The target is a thiol-disulfide isomerase from Jiulongibacter sediminis: MKFLIAFQLFFILFFSNAQWSNDLQTAKETSQKEHKLILLNFSGSDWCAPCIMLKKEVFSSDEFKELAVEKLVLLRADFPRLKKNRLSDEDTRENEVLAEKYNPEGKFPLTLLLDADGSVIASWDGYNGKKDETLAKIKSAIYE

The starting design is a 64-residue minibinder: QNEYEEIYQQMFQEFQQIFEDYDLDDEYGRRLGFRIFRQFLRQRGVNPDNFTFEAFERLLEKLQ

Co-folded model of the target and the binder:
């Protein structure tokens, strides 16, 4: 009994983290099933300094991770420039589909909040290094 | 227009000095370079809307 309870609590905690993907169709299905919004981030992981800061300071924070588990399905479209960092052909194709639809101007970073149908609810261009303000804007858009 | 061509050429030369380690061997690298260059133009107040991918590729060819 005690071993089973401890194993179940550990298993639940291990699987409660929100996962970043780039599959828009699956994200929309999950959004509908779980009644969550979709947060979509466009990044340049090996060339875009404000993208790197946004990921490190906001998206990797405990505050954001807790919010994401409760309220969000996470999408990221990354565009590395170095061959050693190149994504698979399939991931690259999925990221290009996202960019054609949601980031035709090629802004980096760009963060969007989408509903379950993929319609844009909110948009944030850039990152100014102010973690708490960025988190507050994301929370405000989610709870409105 | 000849004025727009000179502006893009000048900006491209400055861009190259900043981004020396650029892989332009394939279409992904060239298209990403185009996106990054367009953002570079916006940051400097140059409207990128009339600057095409084909024009970017012509600038790249001059690097030979």
């Amino acid at each position: 009994m005690k071993f089973l309870i401890a194993f179940q609590l550990f298993f639940i905690l291990f699987f409660s983290n929100a996962q970043w993907s780039n599959d828009l169709q699956t994200a929309k299905e999950t959004s509908q099933k779980e009644h969550k919004l979709i947060l979509l981030n466009f990044s340049g992981s090996d060339w875009c300094a404000p993208c790197i800061m946004l990921k490190k300071e906001v998206f990797s924070s405990d505050e954001f991770k807790e919010l994401a588990v409760e309220k969000l399905v996470l999408l990221r479209a990354d565009f590395p420039r170095l061959k050693k960092n190149r994504l698979s052909d399939e991931d690259t194709r999925e990221n290009e589909v996202l960019a054609e639809k949601y980031n035709p101007e090629g802004k980096f970073p760009l963060t969007l909040l989408l509903d379950a149908d993929g319609s844009v609810i909110a948009s944030w261009d850039g990152y100014n290094g102010k973690k708490d303000e960025t988190l507050a804007k994301i929370k405000s858009a989610i709870y409105e | 227009q000849n004025e727009y061509e000179e502006i893009y050429q000048q900006m491209f030369q400055e861009f190259q000095q900043i981004f020396e380690d650029y892989d332009l061997d394939d279409e992904y690298g060239r298209r990403l370079g185009f996106r990054i260059f367009r953002q570079f133009l916006r940051q400097r107040g140059v409207n990128p809307d009339n600057f095409t991918f084909e024009a970017f590729e012509r600038l790249l060819e001059k690097l030979q």

The site consists mostly of target loops, with aromatic Trp47, Phe79 and Phe108 alongside charged Arg81, Arg86 and Glu105; Thr92 and Glu96 are helical. The binder meets it with helix 2 and the preceding loop, and all swaps are in the binder. Every structure and effect on binding here is a computational prediction, not a measurement.

## Design 1: Leu32

Swapping Leu32 to Arg greatly reduces predicted binding. In the parent sequence, meaning the best design so far, this helix 2 leucine rests against target Phe79 and Arg81. Arginine yields no reliable pose, plausibly because it brings positive charge beside Arg81.

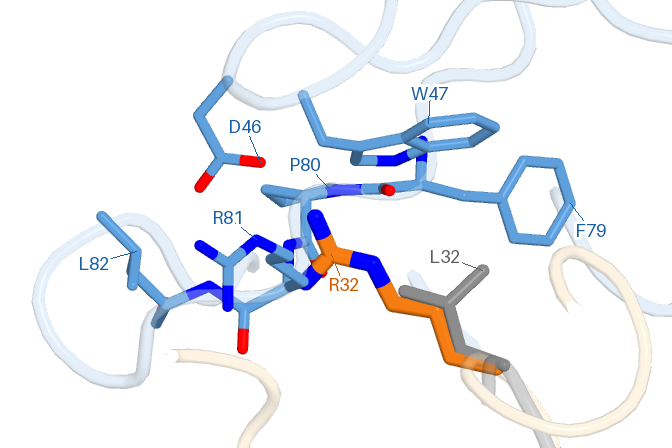
Leu32 to Arg, overlaid on the earlier pose near target Phe79 and Arg81, with the old side chain gray, the new orange and target residues blue. Throughout, dashed lines are the polar contacts of just the one model drawn; the text goes by what most predictions agree on, which may be fewer bonds.

## Design 2: Tyr28 and Leu32

Tyr28 to Trp with Leu32 to Asn is computed to be strongly unfavorable. Tyr28, on helix 2, normally hydrogen bonds to the target's Pro80 backbone and lies against Arg86 and Thr92. The binder can no longer be placed confidently; either the missing hydroxyl or lost leucine packing could be responsible.

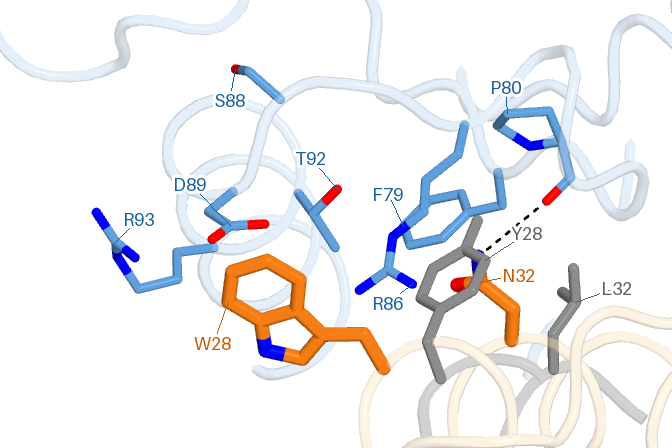
Tyr28 to Trp and Leu32 to Asn, with target Phe79, Pro80, Arg86 and Thr92.

## Design 3: Tyr22 and Leu32

With Tyr22 to Lys and Leu32 to Trp, predicted binding is sharply reduced. Both original residues touch target Arg81, and no dependable pose remains. Lysine in the loop may repel that arginine, or tryptophan may be too bulky.

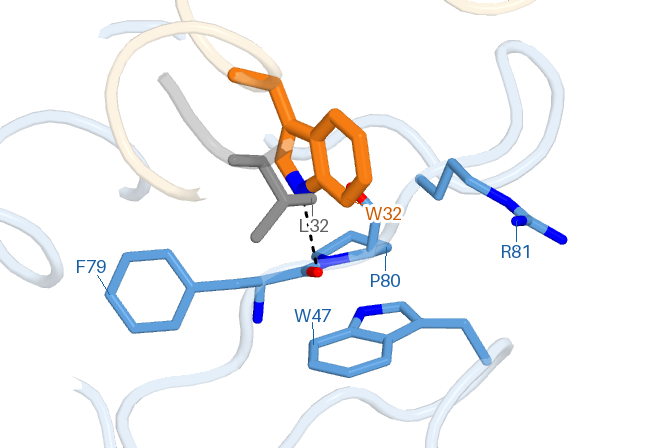
Leu32 to Trp, with target Trp47, Phe79, Pro80 and Arg81.

## Design 4: Asp21 and Asp25

The loop swaps Asp21 to Asn and Asp25 to Arg reduce predicted binding. Position 21 loses a backbone hydrogen bond to target Arg81, while Arg25 puts like charge near target Lys83, which loses its packing with binder Asp23. A less acidic loop probably suits this basic patch less well.

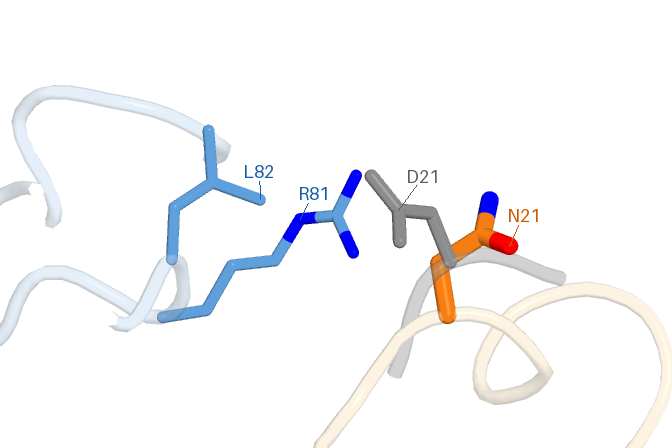
Asp21 to Asn, with target Arg81 and Leu82.

## Design 5: Ile18

Ile18 to Val leaves predicted binding essentially unchanged. Neither side chain at this helix 1 position holds a consistent target contact, and the swap is not kept.

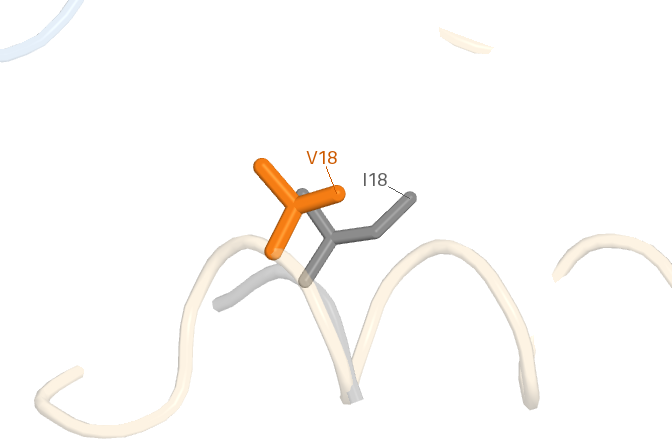
Ile18 to Val, with no target residue near enough to draw.

## Design 6: Tyr28

Tyr28 to Phe is computed to be highly unfavorable. Removing only the hydroxyl leaves the pose uncertain, suggesting that its hydrogen bond to target Pro80 helps anchor this parent sequence.

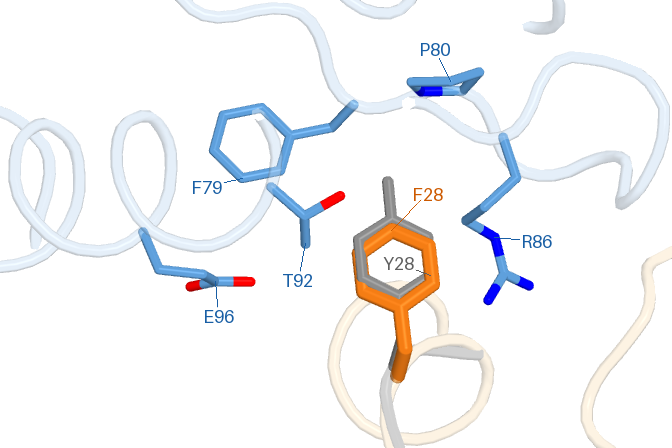
Tyr28 to Phe, overlaid on the earlier pose near target Pro80, Arg86 and Thr92.

## Design 7: Asp23 and Arg42

Pairing Asp23 to Glu with Arg42 to Leu is computed to be about neutral. The loop salt bridge from position 23 moves from target Lys83 to Arg81, while position 42, on helix 2, loses its hydrogen bond and packing with target Glu105. Gains and losses may cancel, and neither swap is retained.

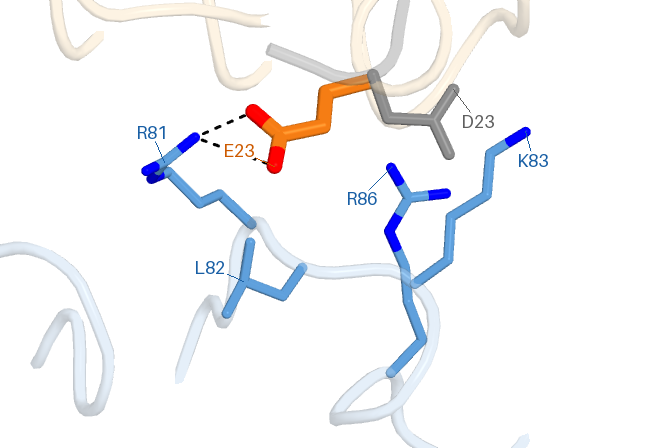
Asp23 to Glu, with target Arg81, Leu82 and Lys83.

## Design 8: Arg42

Predicted binding is reduced by Arg42 to Lys. Lysine forms a salt bridge with target Asp125, but hydrogen bonds to the target backbone disappear, from position 42 to Glu105 and from binder Gln39 to Phe108. The new charge pair apparently does not compensate.

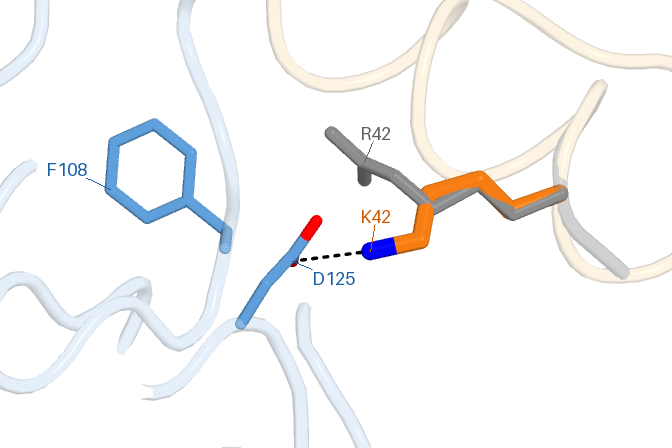
Arg42 to Lys, with the old binder overlaid on the new pose near target Phe108 and Asp125.

## Design 9: Ile36

Ile36 to Thr, on helix 2, is computed to be unfavorable. Both residues touch target Trp47, but smaller, more polar threonine is probably a poorer partner for the indole ring.

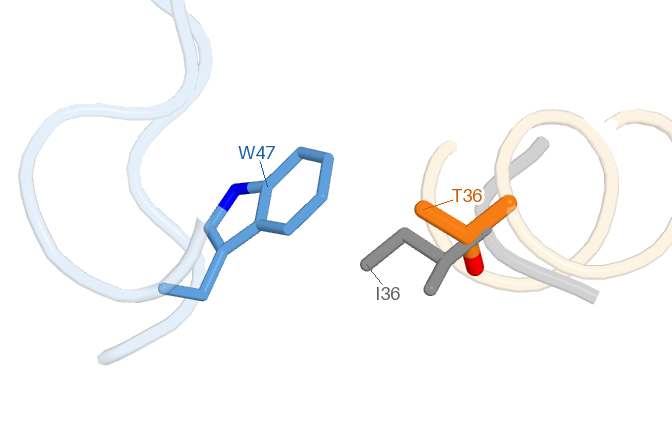
Ile36 to Thr, beside target Trp47.

## Design 10: Tyr28

Changing Tyr28 to His reduces predicted binding severely, and no convincing pose emerges. Histidine can form hydrogen bonds, but may be too short to reach the target's Pro80 backbone as tyrosine does.

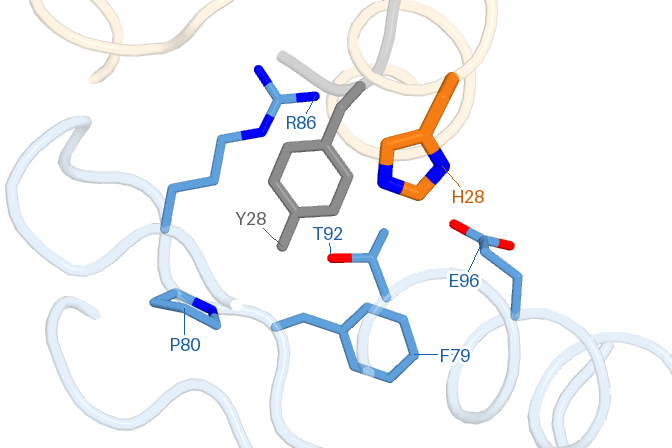
Tyr28 to His, with target Pro80, Arg86 and Thr92.

## Design 11: Asp26

Asp26 to Ala is computed to be unfavorable. Alanine cannot make the loop's salt bridge to target Arg86, and the binder's placement becomes uncertain, so that pair may help position it.

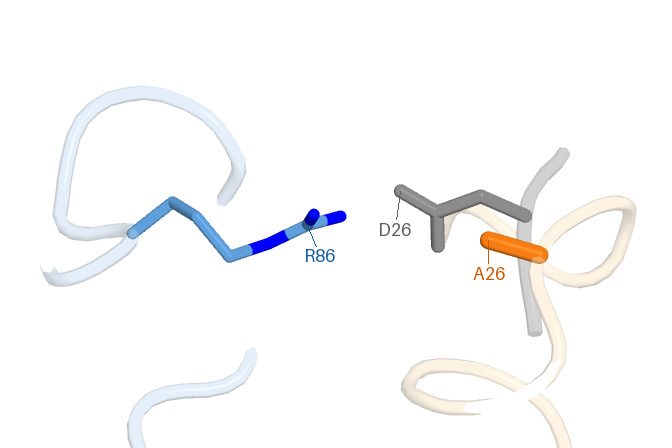
Asp26 to Ala, beside target Arg86.

## Design 12: Tyr22

Tyr22 to Ile improves predicted binding and enters the parent sequence. This loop position gives up its contact with target Arg81, while binder Arg42 gains a hydrogen bond to the target's Gly106 backbone. These contacts do not clearly explain the gain.

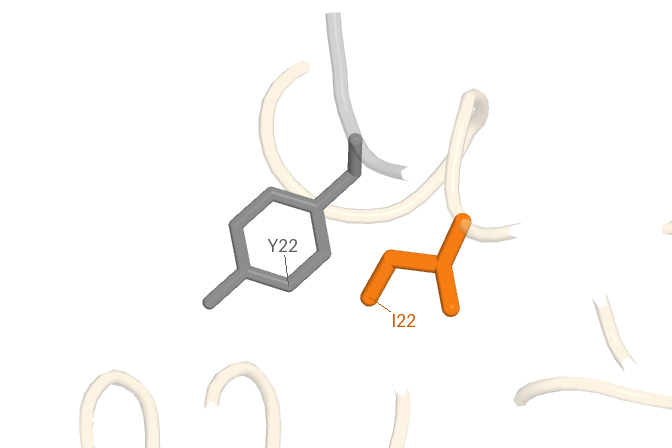
Tyr22 to Ile, with the old binder overlaid on the new pose and no target residue near enough to draw.

## Design 13: Arg35

Arg35 to Tyr, on helix 2, is computed to be favorable and is carried forward. Arginine pairs with target Glu96 and touches Phe108; tyrosine nestles against target Trp47, Phe79, Gly106 and Phe108. The pose shifts, breaking the links from binder Asp26 to target Arg86 and binder Tyr28 to target Pro80. Broader aromatic packing seems to outweigh those losses.

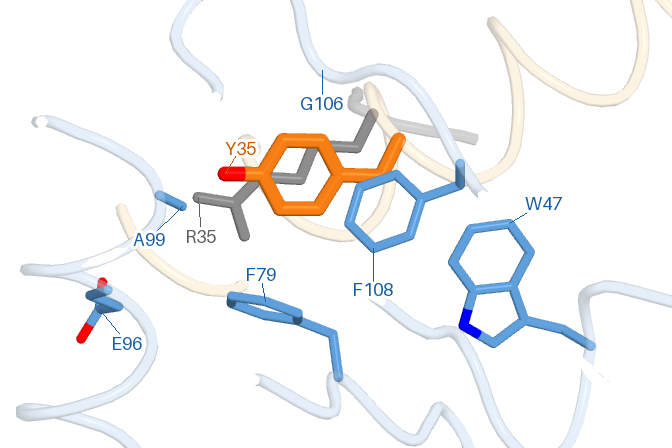
Arg35 to Tyr, with target Trp47, Phe79, Glu96, Gly106 and Phe108.

## Design 14: Leu32

Predicted binding is greatly reduced by Leu32 to Phe. Leucine sits against target Phe79, whereas phenylalanine gives no trustworthy pose. Hydrophobicity alone appears insufficient, and the rigid ring may not fit.

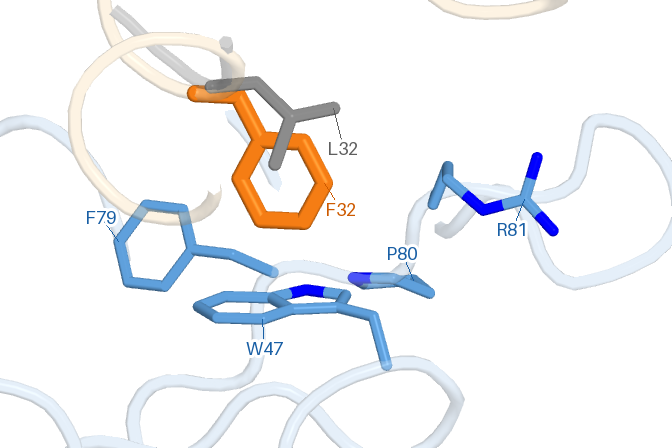
Leu32 to Phe, overlaid on the earlier pose near target Trp47, Phe79 and Arg81.

## Design 15: Leu32 and Phe34

Together, Leu32 to Ile and Phe34 to Leu are computed to be strongly unfavorable. Ile32 still reaches target Phe79 and adds Arg81, but position 34, also on helix 2, loses its contact with target Glu105. Either altered branching or the missing ring could explain the drop.

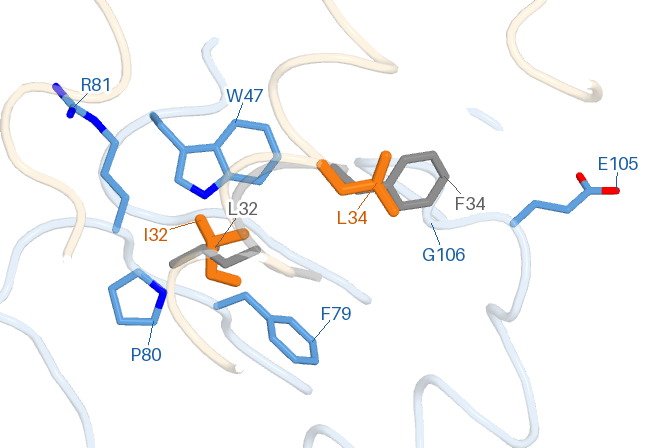
Leu32 to Ile and Phe34 to Leu, with target Phe79, Arg81 and Glu105.

## Design 16: Ile18 and Ile36

After Ile18 to Val and Ile36 to Met, predicted binding is roughly unchanged. Methionine preserves packing with target Trp47 and Arg81. Position 18 largely releases Arg81, perhaps offset as binder Asp26 and Tyr28 regain their polar links. The parent sequence stays as it is.

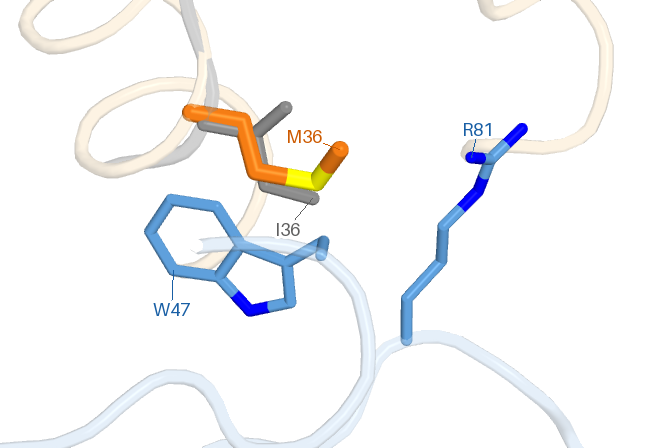
Ile36 to Met, with target Trp47 and Arg81.

## Design 17: Asp21

Asp21 to Leu sharply reduces predicted binding. In this parent sequence the aspartate forms a salt bridge with target Arg81, which leucine only grazes. Binder Ile18 also lets go of Arg81, suggesting that the negative charge helps organize this edge.

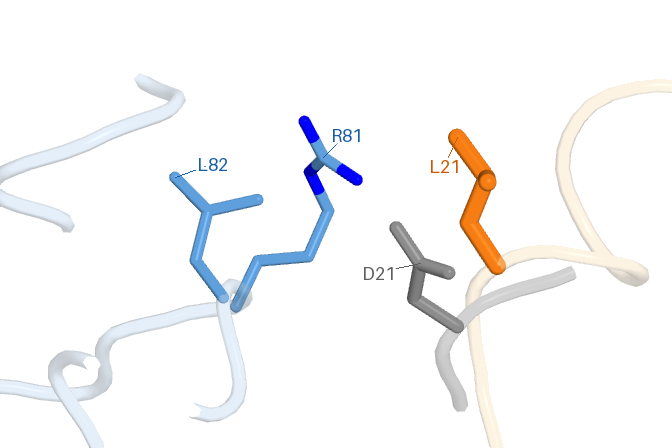
Asp21 to Leu, with target Arg81 and Leu82.

## Design 18: Arg31 and Ile36

Arg31 to Leu with Ile36 to Met is computed to be favorable, and both join the parent sequence. On helix 2, Arg31 has no lasting target contact, but Leu31 leans on target Glu96, presumably along its aliphatic stem. Met36 keeps target Trp47 and Arg81, and binder Tyr28 recovers its bond to target Pro80. Design 16 hints that methionine adds little, but neither swap is tested alone.

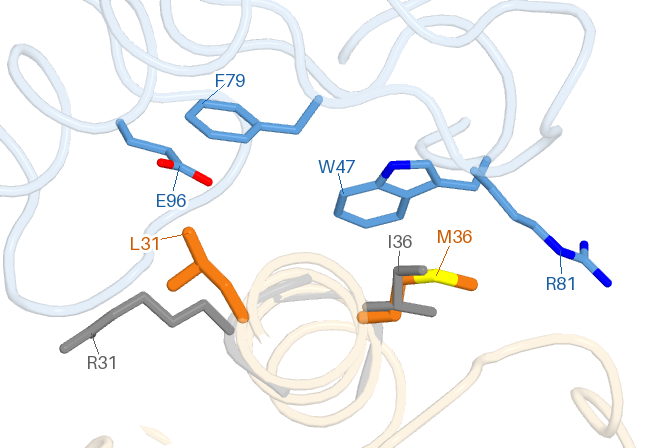
Arg31 to Leu and Ile36 to Met, with target Trp47, Arg81 and Glu96.

## Design 19: Gln39

With Gln39 to Tyr, on helix 2, predicted binding is reduced. Tyrosine keeps the contact with target Trp47 and adds Pro50, but binder Phe19 leaves target Arg81 and binder Arg38 loses its hydrogen bond to target Gly106. The larger ring may disturb the fit elsewhere.

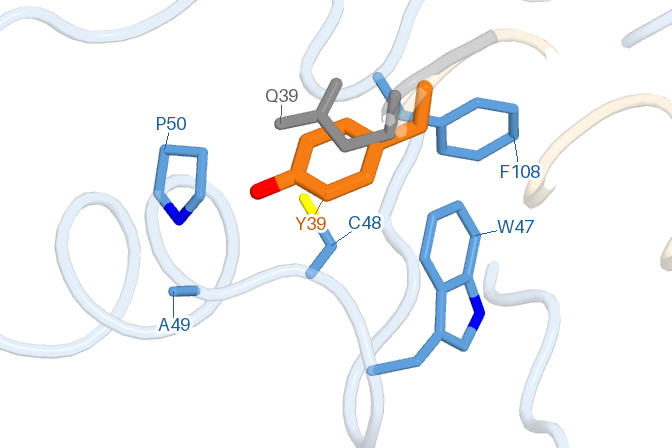
Gln39 to Tyr, with target Trp47, Pro50 and Phe108.

## The resulting sequence

Design 18 is the best overall: QNEYEEIYQQMFQEFQQIFEDIDLDDEYGRLLGFYMFRQFLRQRGVNPDNFTFEAFERLLEKLQ

It carries Tyr22 to Ile, Arg31 to Leu, Arg35 to Tyr and Ile36 to Met. Predicted binding is greatly improved over the start, and the interface is modelled with confidence.

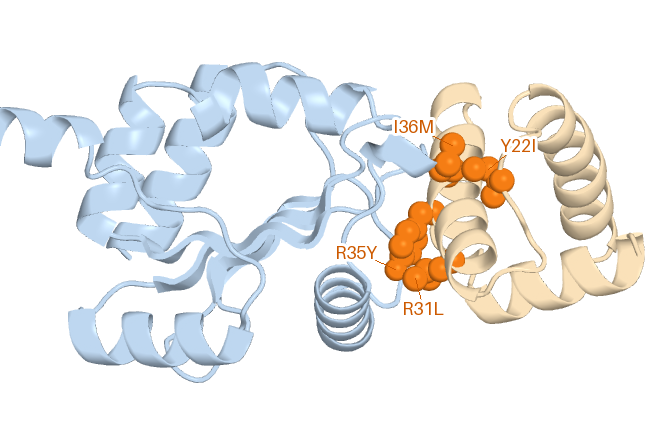
The final complex, with the target pale blue, the binder pale orange and side chains that differ from the start as orange spheres.

## What the predictions favor

The predictions favor a closely fitted, largely hydrophobic face on binder helix 2. Tyr35 spans target Trp47, Phe79 and Phe108, Tyr28 offers its hydroxyl to the target's Pro80 backbone, and isoleucine or methionine at 36 covers target Trp47. Leucine is preferred at 32, although only arginine and phenylalanine are tested there alone. Leu31 is favored in combination with Met36.

Around that core, the favored binder keeps acidic Asp21 and Asp26 opposite target Arg81 and Arg86, with Phe34 and Arg38 against target Glu105. The predictions argue against removing those loop acids, replacing Tyr28, or placing positive charge or aromatic bulk at 32, and less strongly against threonine at 36, tyrosine at 39 and lysine at 42.